Student: The target is 6-pyruvoyltetrahydropterin/6-carboxytetrahydropterin synthase: MYSVTVTETFIAQHYLTVPNPGPEGELHSHQFTMEATFEGEQLGEYGYLIDIDDVKAGLDAVRERYADETLNEQPAFEGRNPSVEHFSRIACETLLEHVDPAAADRVRVRMWEDDDAAAGYETAL

The starting design is a 65-residue minibinder: GLDLRLYTLAQLRQIIIEYRKGRARSFSLKKKSRHGSPDWIAYQKTIDDYMFYIVRMRKYLRENQ

Folding the sequences together gives this model.
Amino acid sequence: MYSVTVTETFIAQHYLTVPNPGPEGELHSHQFTMEATFEGEQLGEYGYLIDIDDVKAGLDAVRERYADETLNEQPAFEGRNPSVEHFSRIACETLLEHVDPAAADRVRVRMWEDDDAAAGYETAL
Amino acid sequence: GLDLRLYTLAQLRQIIIEYRKGRARSFSLKKKSRHGSPDWIAYQKTIDDYMFYIVRMRKYLRENQ
């Protein structure tokens, strides 16, 4: 199994919209680290799994959309609690709008909301 | 608080740059602080204040350019 991993960091705000959310129901900020991993069992014709610069540009597109914003106000979070779990999926979907998967057959996004905690979303390509 | 109507759009872009710098320093100091200590809490509050104004200034810029 071959893999390519790229990371990008940005700051955004959110508040949780669950019943009785405690302190997480107040607007607050995280430094998020997005960790995108593409995997595949085979390489392409020229020995690449995926173009790393294309992945970087895709993560930049995610960062440009969500950095320095309140997640609750973004269209992708309409009707969704802006948990880090939901964000990991939304980031993955946004990334895939911008990246040619090439020889990769699986992608995973882990969204670190601090140094110690992450949520992830994984899907076949 | 900061009255956005008192600034030109160029001035607001510059203030955002300076607020991003202050925010970065506050994150660094928070990371060096013991979790839950008074310093940690104060740095988190400072970060949230910077973010409140950064988000508002960015929205104002989108609506007025």
């Amino acid at each position: 199994m071959y893999s390519v991993t790229v990371t990008e960091t940005f700051i955004a705000q959110h508040y949780l919209t669950v019943p009785n959310p405690g302190p997480e129901g107040e607007l607050h900020s995280h430094q998020f680290t997005m960790e995108a991993t593409f995997e595949g069992e085979q390489l392409g014709e020229y020995g690449y799994l995926i173009d790393i610069d294309d992945v970087k540009a895709g993560l930049d597109a995610v960062r440009e959309r969500y950095a320095d914003e309140t997640l609750n106000e973004q269209p992708a979070f309409e009707g969704r609690n802006p948990s880090v779990e939901h964000f990991s999926r939304i980031a993955c979907e946004t990334l895939l709008e911008h990246v040619d998967p090439a020889a990769a057959d699986r992608v995973r996004v882990r969204m670190w909301e601090d140094d110690d905690a992450a949520a992830g979303y994984e899907t076949a390509l | 608080g900061l009255d956005l109507r008192l600034y030109t759009l160029a001035q607001l872009r510059q203030i955002i740059i300076e607020y991003r710098k202050g925010r970065a320093r506050s994150f660094s100091l928070k990371k060096k602080s013991r979790h839950g200590s008074p310093d940690w809490i104060a740095y988190q509050k400072t970060i949230d204040d910077y973010m409140f104004y950064i988000v508002r200034m960015r929205k104002y810029l989108r609506e007025n350019q």

Where do they meet?

Tutor: Two binder helices lie against target strands carrying Ile11, Ala12, Gln13, Ser29 and Gln31, and against a loop with the acidic Asp68 and Glu69. All structures and binding changes here are computed, with nothing measured in the lab. Each mutant is built on and compared with the reference, meaning the best design so far.

Student: Binder Met51, on the second helix, touches target Ile11, Ala12, Gln13, Ser29 and Asp68. What does Met51Tyr do?

Tutor: It is predicted to weaken binding greatly, leaving no reliable placement for the binder. A rigid aromatic ring probably cannot fit where the flexible methionine lies.

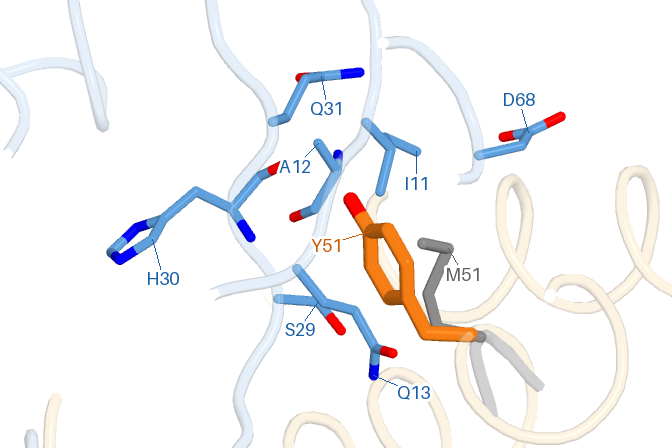
Met51Tyr is overlaid on the reference pose, with the old side chain gray, the new one orange, and target residues including Ile11, Gln13 and Ser29 blue. The close-ups each come from a single predicted structure, whose polar contacts are dashed; the text counts only contacts that most of the models share.

Student: What about Phe27Lys/Val55Lys? Phe27, on the first helix, rests against target Ile11 and Gln31, and Val55, on the second, against Glu69.

Tutor: That is a large predicted loss, and the binding arrangement becomes uncertain. Putting charges at two packing positions may be costly, though neither edit can be singled out.

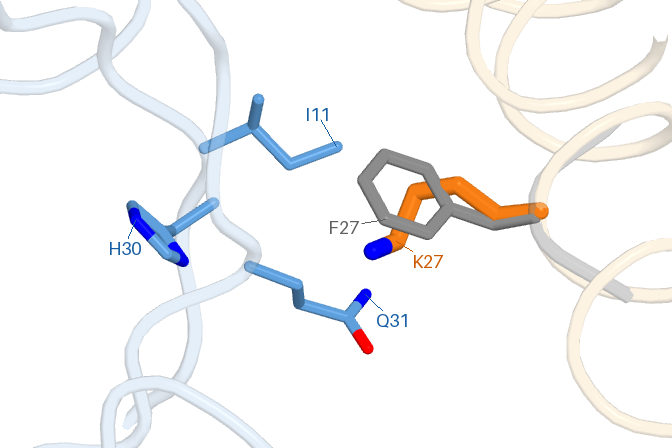
Phe27Lys is overlaid on the reference pose near target Ile11, His30 and Gln31.

Student: Met51Val/Phe52Ser changes that central methionine and its neighbor, which only grazes target Gln13. How does it fare?

Tutor: The pair is predicted to be tolerated, without displacing the reference. Val51 keeps target Ile11, Gln13 and Ser29 but loses Ala12 and Asp68. Perhaps in compensation, binder Ser52 hydrogen-bonds to Gln13 and binder Val55 reaches Asp68.

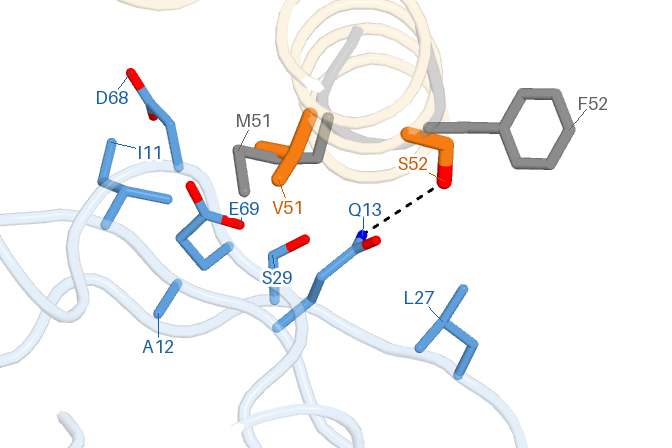
Met51Val/Phe52Ser is shown among target residues including Ile11, Gln13 and Ser29.

Student: And Asp48Leu/Ile54Arg, both on the second helix? Asp48 hydrogen-bonds to the backbone and side chain of target Ser29, while Ile54 leans on Asp68.

Tutor: This mutant is predicted to be very damaging, with no dependable pose. Leucine cannot make those hydrogen bonds, and arginine may crowd the target loop despite its complementary charge. Either could be responsible.

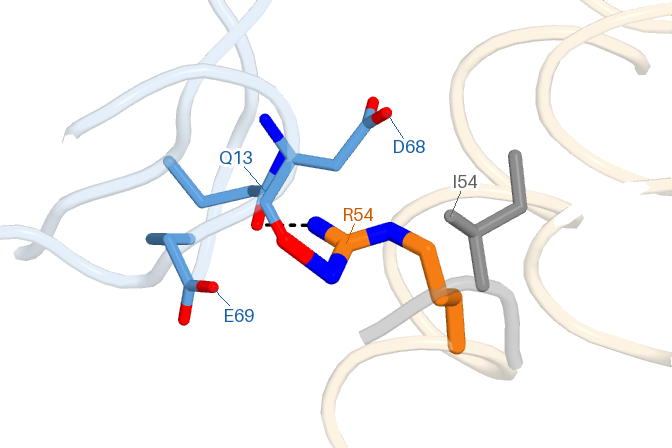
Ile54Arg is shown with target Gln13, Asp68 and Glu69.

Student: Suppose that same partner of target Ser29 changes alone, as Asp48Asn?

Tutor: The edit is predicted to strengthen binding, and this mutant becomes the reference. Asn48 keeps the bond to Ser29's backbone and packs against target His28, while binder Val55 adds contacts with Gln13 and Asp68. The helix may sit a little better in this particular sequence, which need not mean the site dislikes a charge.

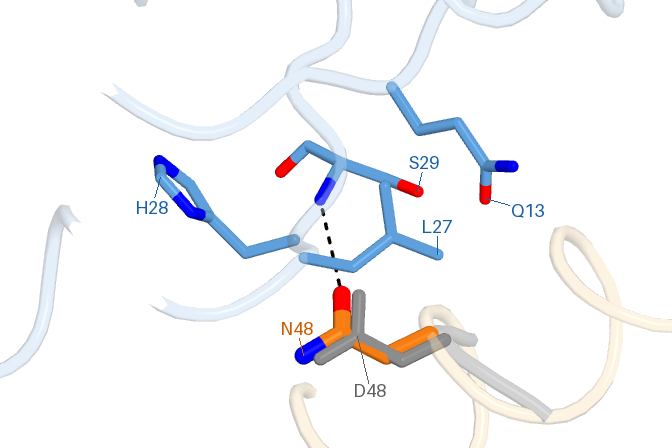
Asp48Asn appears beside target Gln13, Leu27, His28 and Ser29.

Student: Arg20, on the binder's first helix, forms a salt bridge with target Asp68. What happens with Arg20Glu?

Tutor: Binding is predicted to weaken sharply, and no convincing complex emerges. The likely cause is that an attraction to the acidic loop turns into repulsion.

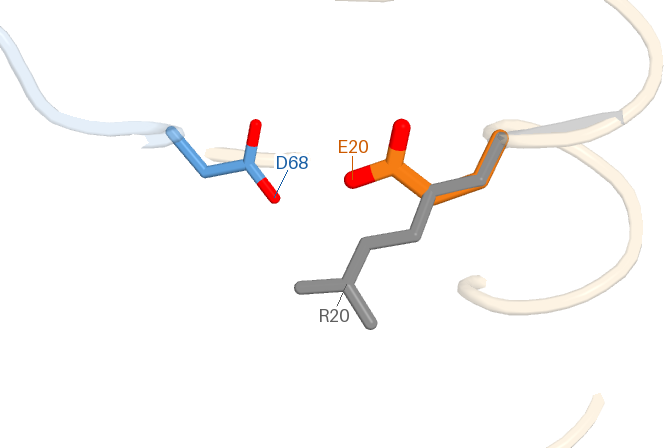
Arg20Glu is overlaid on the reference pose beside target Asp68.

Student: How about Met51Thr/Tyr53Glu? Met51 spans the target strands and Asp68, whereas nearby binder Tyr53 has no consistent target contact.

Tutor: It gives a predicted gain, so both edits enter the reference. Thr51 touches target Ile11, Gln13 and Ser29, and the backbone of binder Phe52 now hydrogen-bonds to Gln13. Glu53 finds no steady partner. A smaller residue at 51 may let the helix settle closer, but the credit belongs to the pair.

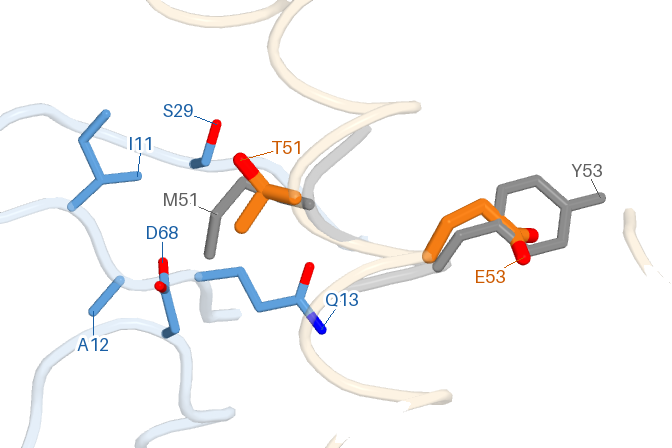
Met51Thr/Tyr53Glu is shown with target Ile11, Ala12, Gln13, Ser29 and Asp68.

Student: Thr46, on the second helix, makes no lasting contact with the target. Does Thr46Ala matter?

Tutor: Predicted binding is essentially unchanged, and the reference keeps threonine. Alanine also stays clear of the target, which probably explains it.

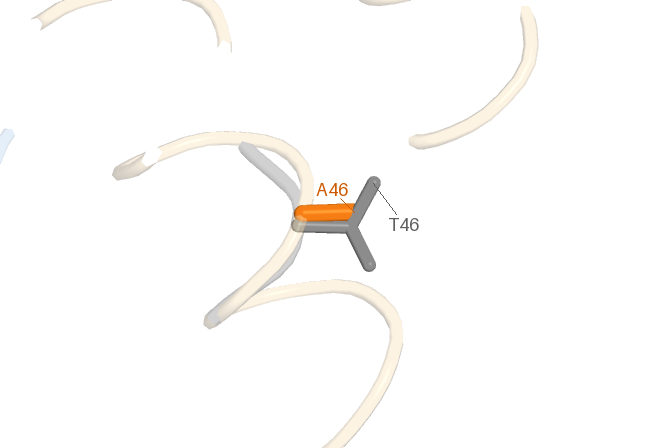
Thr46Ala is shown with no target residue close enough to draw.

Student: What does Phe27Leu do, given that the ring touches target Ile11 and Gln31?

Tutor: It is predicted to be advantageous and is carried forward. Leucine keeps only the Gln31 contact, but binder Lys30 gains a salt bridge to target Asp114, and binder Lys31 a hydrogen bond to target Gln31. The smaller nonpolar side chain may bring this end of the first helix within reach.

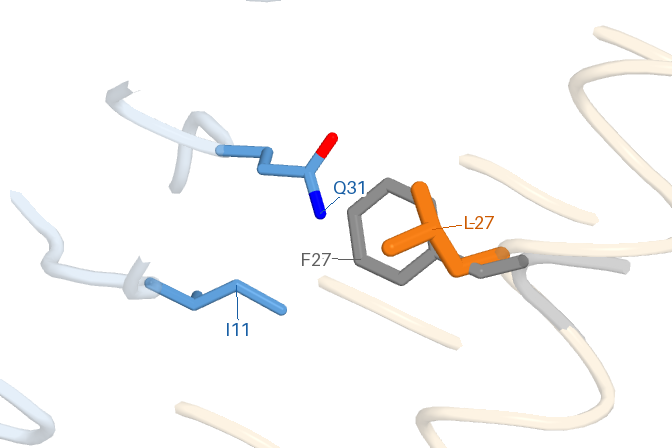
Phe27Leu appears beside target Ile11 and Gln31.

Student: Binder Thr51 sits against target Ile11, Gln13 and Ser29. What about Thr51Leu?

Tutor: That is a predicted loss, so threonine stays. Leucine picks up target Ala12 and Asp68 but gives up Ser29. Binder Asn48 also loses His28, and the Phe52 backbone loses its bond to Gln13. Extra bulk seems to disturb the neighboring contacts, consistent with the tyrosine result.

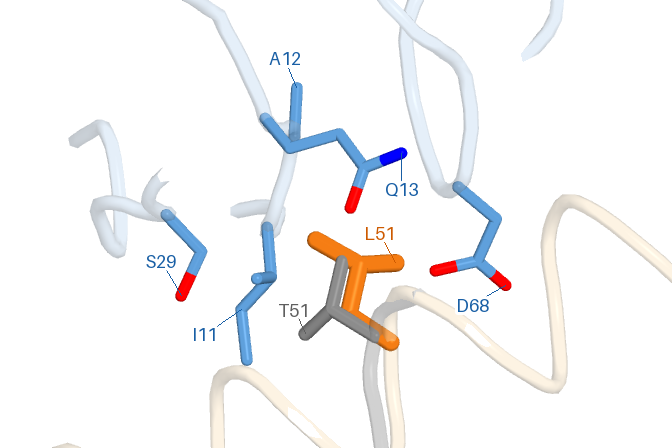
Thr51Leu is shown among target Ile11, Ala12, Gln13, Ser29 and Asp68.

Student: And Ile54His, where the isoleucine lies against target Asp68?

Tutor: It is predicted to weaken binding severely. His54 still touches Asp68, but binder Arg20 loses its salt bridge to that residue. Isoleucine's shape may be what allows the charged pair to meet.

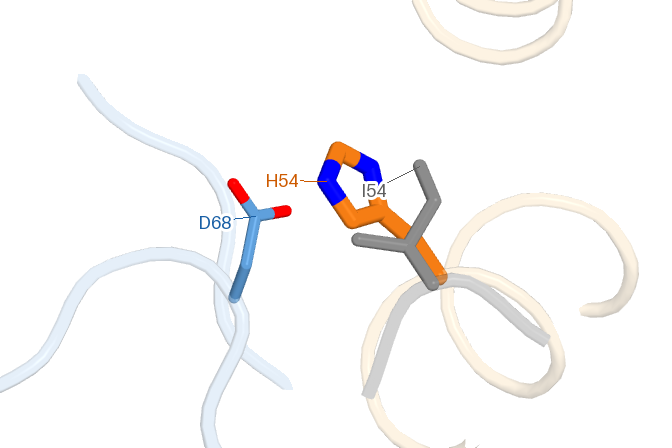
Ile54His appears next to target Asp68.

Student: Binder Phe52 touches target Leu27 and bonds to Gln13 through its own backbone. What follows from Phe52Val?

Tutor: The edit is predicted to be tolerated, and the reference stands. The Leu27 contact goes, as does binder Thr51's contact with Ile11. The hydrogen bond, which needs no particular side chain, survives and may matter more.

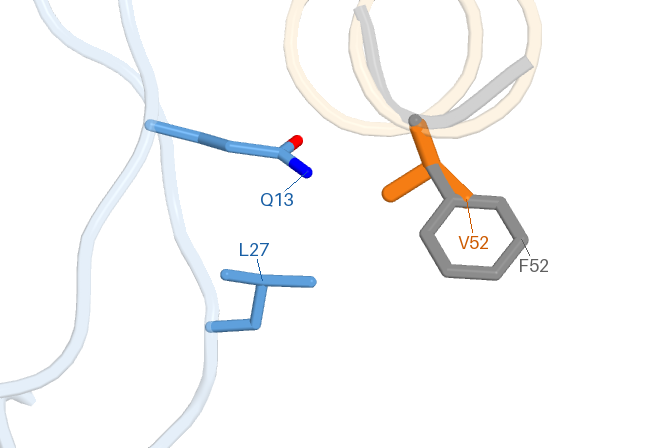
Phe52Val is shown with target Gln13 and Leu27.

Student: His35, in the binder's connecting loop, just brushes target Asp116. What about His35Arg?

Tutor: There is no appreciable predicted change, so histidine remains. Arginine does form a salt bridge with Asp116, but the cost of ordering a long side chain on a loop may cancel the benefit.

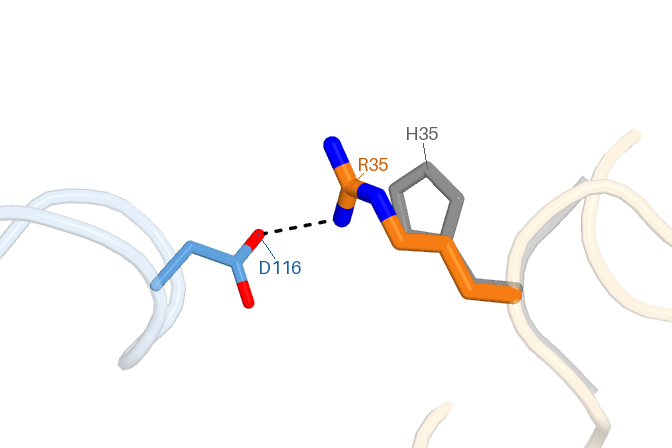
His35Arg appears beside target Asp116.

Student: How does Arg23Ile/Phe52Met fare? Arg23, on the first helix, lies against target Ile11 and pairs with Asp68, while Phe52 meets target Gln13 and Leu27.

Tutor: The predicted loss is large. Ile23 keeps Ile11 but cannot form the salt bridge, and Met52 only skims its two partners. Binder Lys30 and Lys31 lose their bonds and Val55 leaves target Gln13, although the Asn48 backbone gains a bond there. Since position 52 accepts other residues, the missing arginine is the likelier cause, but this mutant does not isolate it.

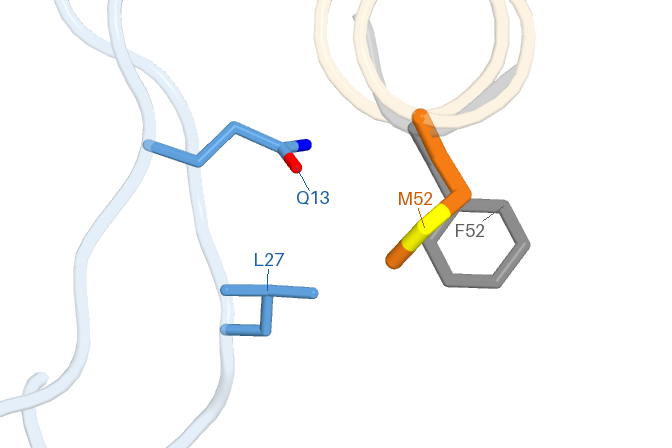
Phe52Met is shown near target Gln13 and Leu27.

Student: What if Phe52Gln alone replaces that ring beside target Gln13 and Leu27?

Tutor: Predicted binding holds level, and the reference is unchanged. Glutamine keeps both the backbone hydrogen bond and the Leu27 contact, suggesting that an aromatic ring is unnecessary.

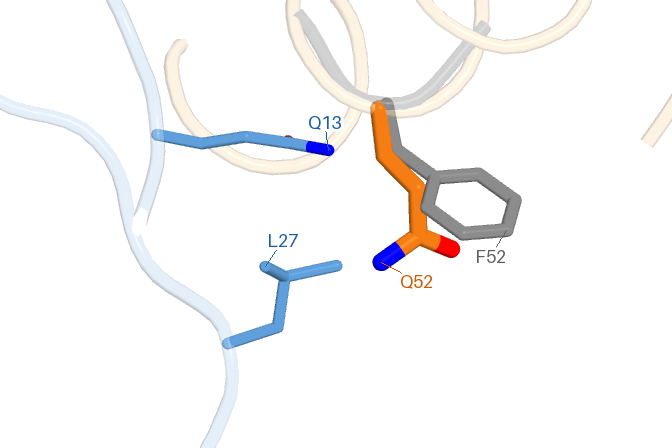
Phe52Gln appears with target Gln13 and Leu27.

Student: In the reference, binder Asn48 touches target His28 and bonds to both the backbone and side chain of Ser29. What does Asn48Asp do?

Tutor: The reversal is predicted to be tolerated, though asparagine stays. Aspartate loses His28 but keeps both Ser29 bonds. Asparagine's earlier advantage apparently depends on the surrounding sequence, and the contacts do not explain why.

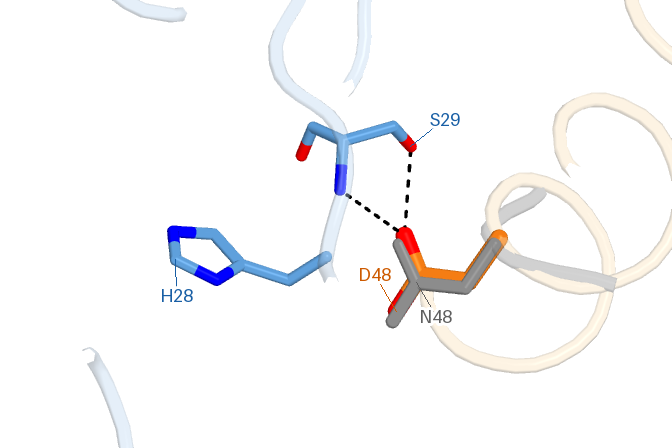
Asn48Asp is shown beside target His28 and Ser29.

Student: And Ile47Thr/Val55Glu, on the second helix? Ile47 scarcely reaches target Ser29, while Val55 nestles against Gln13, Asp68 and Glu69.

Tutor: It is predicted to be highly damaging, and the binder has no trustworthy position. Glutamate beside two target acids plausibly causes repulsion, though Ile47Thr may contribute.

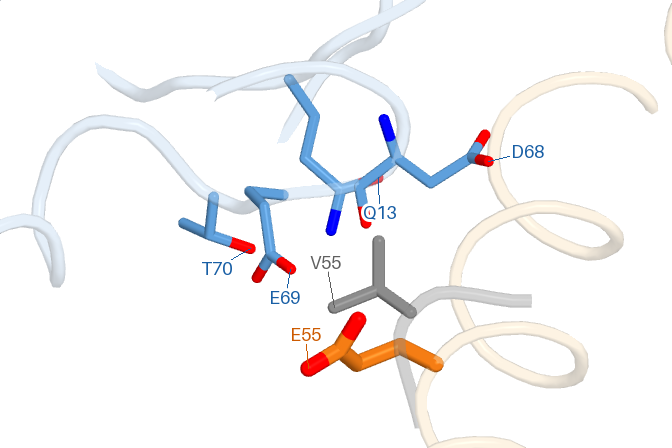
Val55Glu is shown with target Gln13, Asp68, Glu69 and Thr70.

Student: What about His35Ser, at the loop histidine that grazes target Asp116?

Tutor: It is predicted to be neutral and is not kept. Serine makes no steady target contact, so this position seems to contribute little.

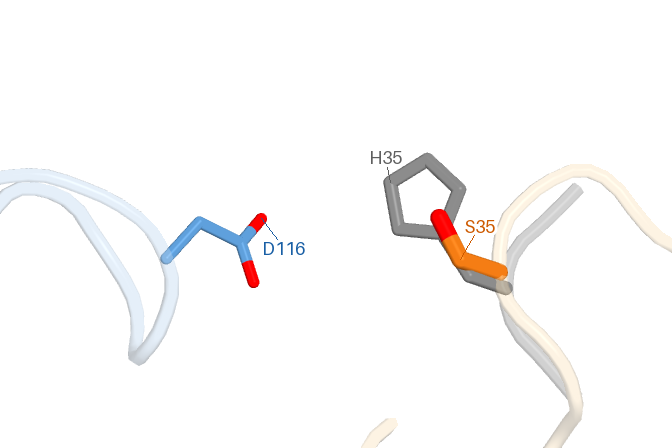
His35Ser appears near target Asp116.

Student: Which design comes out best overall?

Tutor: The one carrying Phe27Leu/Asp48Asn/Met51Thr/Tyr53Glu, with a large predicted gain over the start and a confidently modelled interface. Its sequence is: GLDLRLYTLAQLRQIIIEYRKGRARSLSLKKKSRHGSPDWIAYQKTINDYTFEIVRMRKYLRENQ

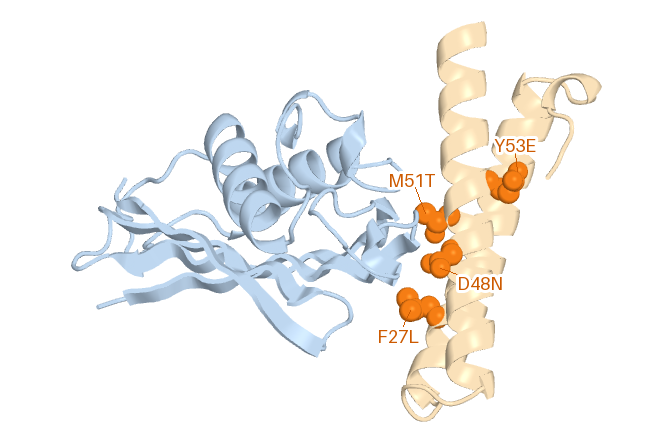
The whole final complex shows the target in pale blue and the binder in pale orange, with side chains that differ from the start as orange spheres.

Student: So what does this target want from a binder?

Tutor: The predictions favor positive charge around its acidic loop. Binder Arg20 and Arg23 pair with target Asp68, and Arg58 and Arg62 with Glu69, although only Arg20 is tested alone. Beside them, the favored residues are branched and nonpolar, as in binder Ile54 and Val55.

Along the strands, they favor a compact residue such as threonine at binder position 51, and asparagine or aspartate at 48, which joins binder Gln44 in hydrogen-bonding to target Ser29. Leucine suits binder position 27, with Lys30 and Lys31 reaching target Asp114 and Gln31. Binder positions 35, 46 and 52 look permissive.

The predictions argue against bulk at 51, an acid at 20 and histidine at 54. Less directly, through paired edits, they also discourage charges at 27, 54 or 55 and nonpolar replacements at 23 or 48.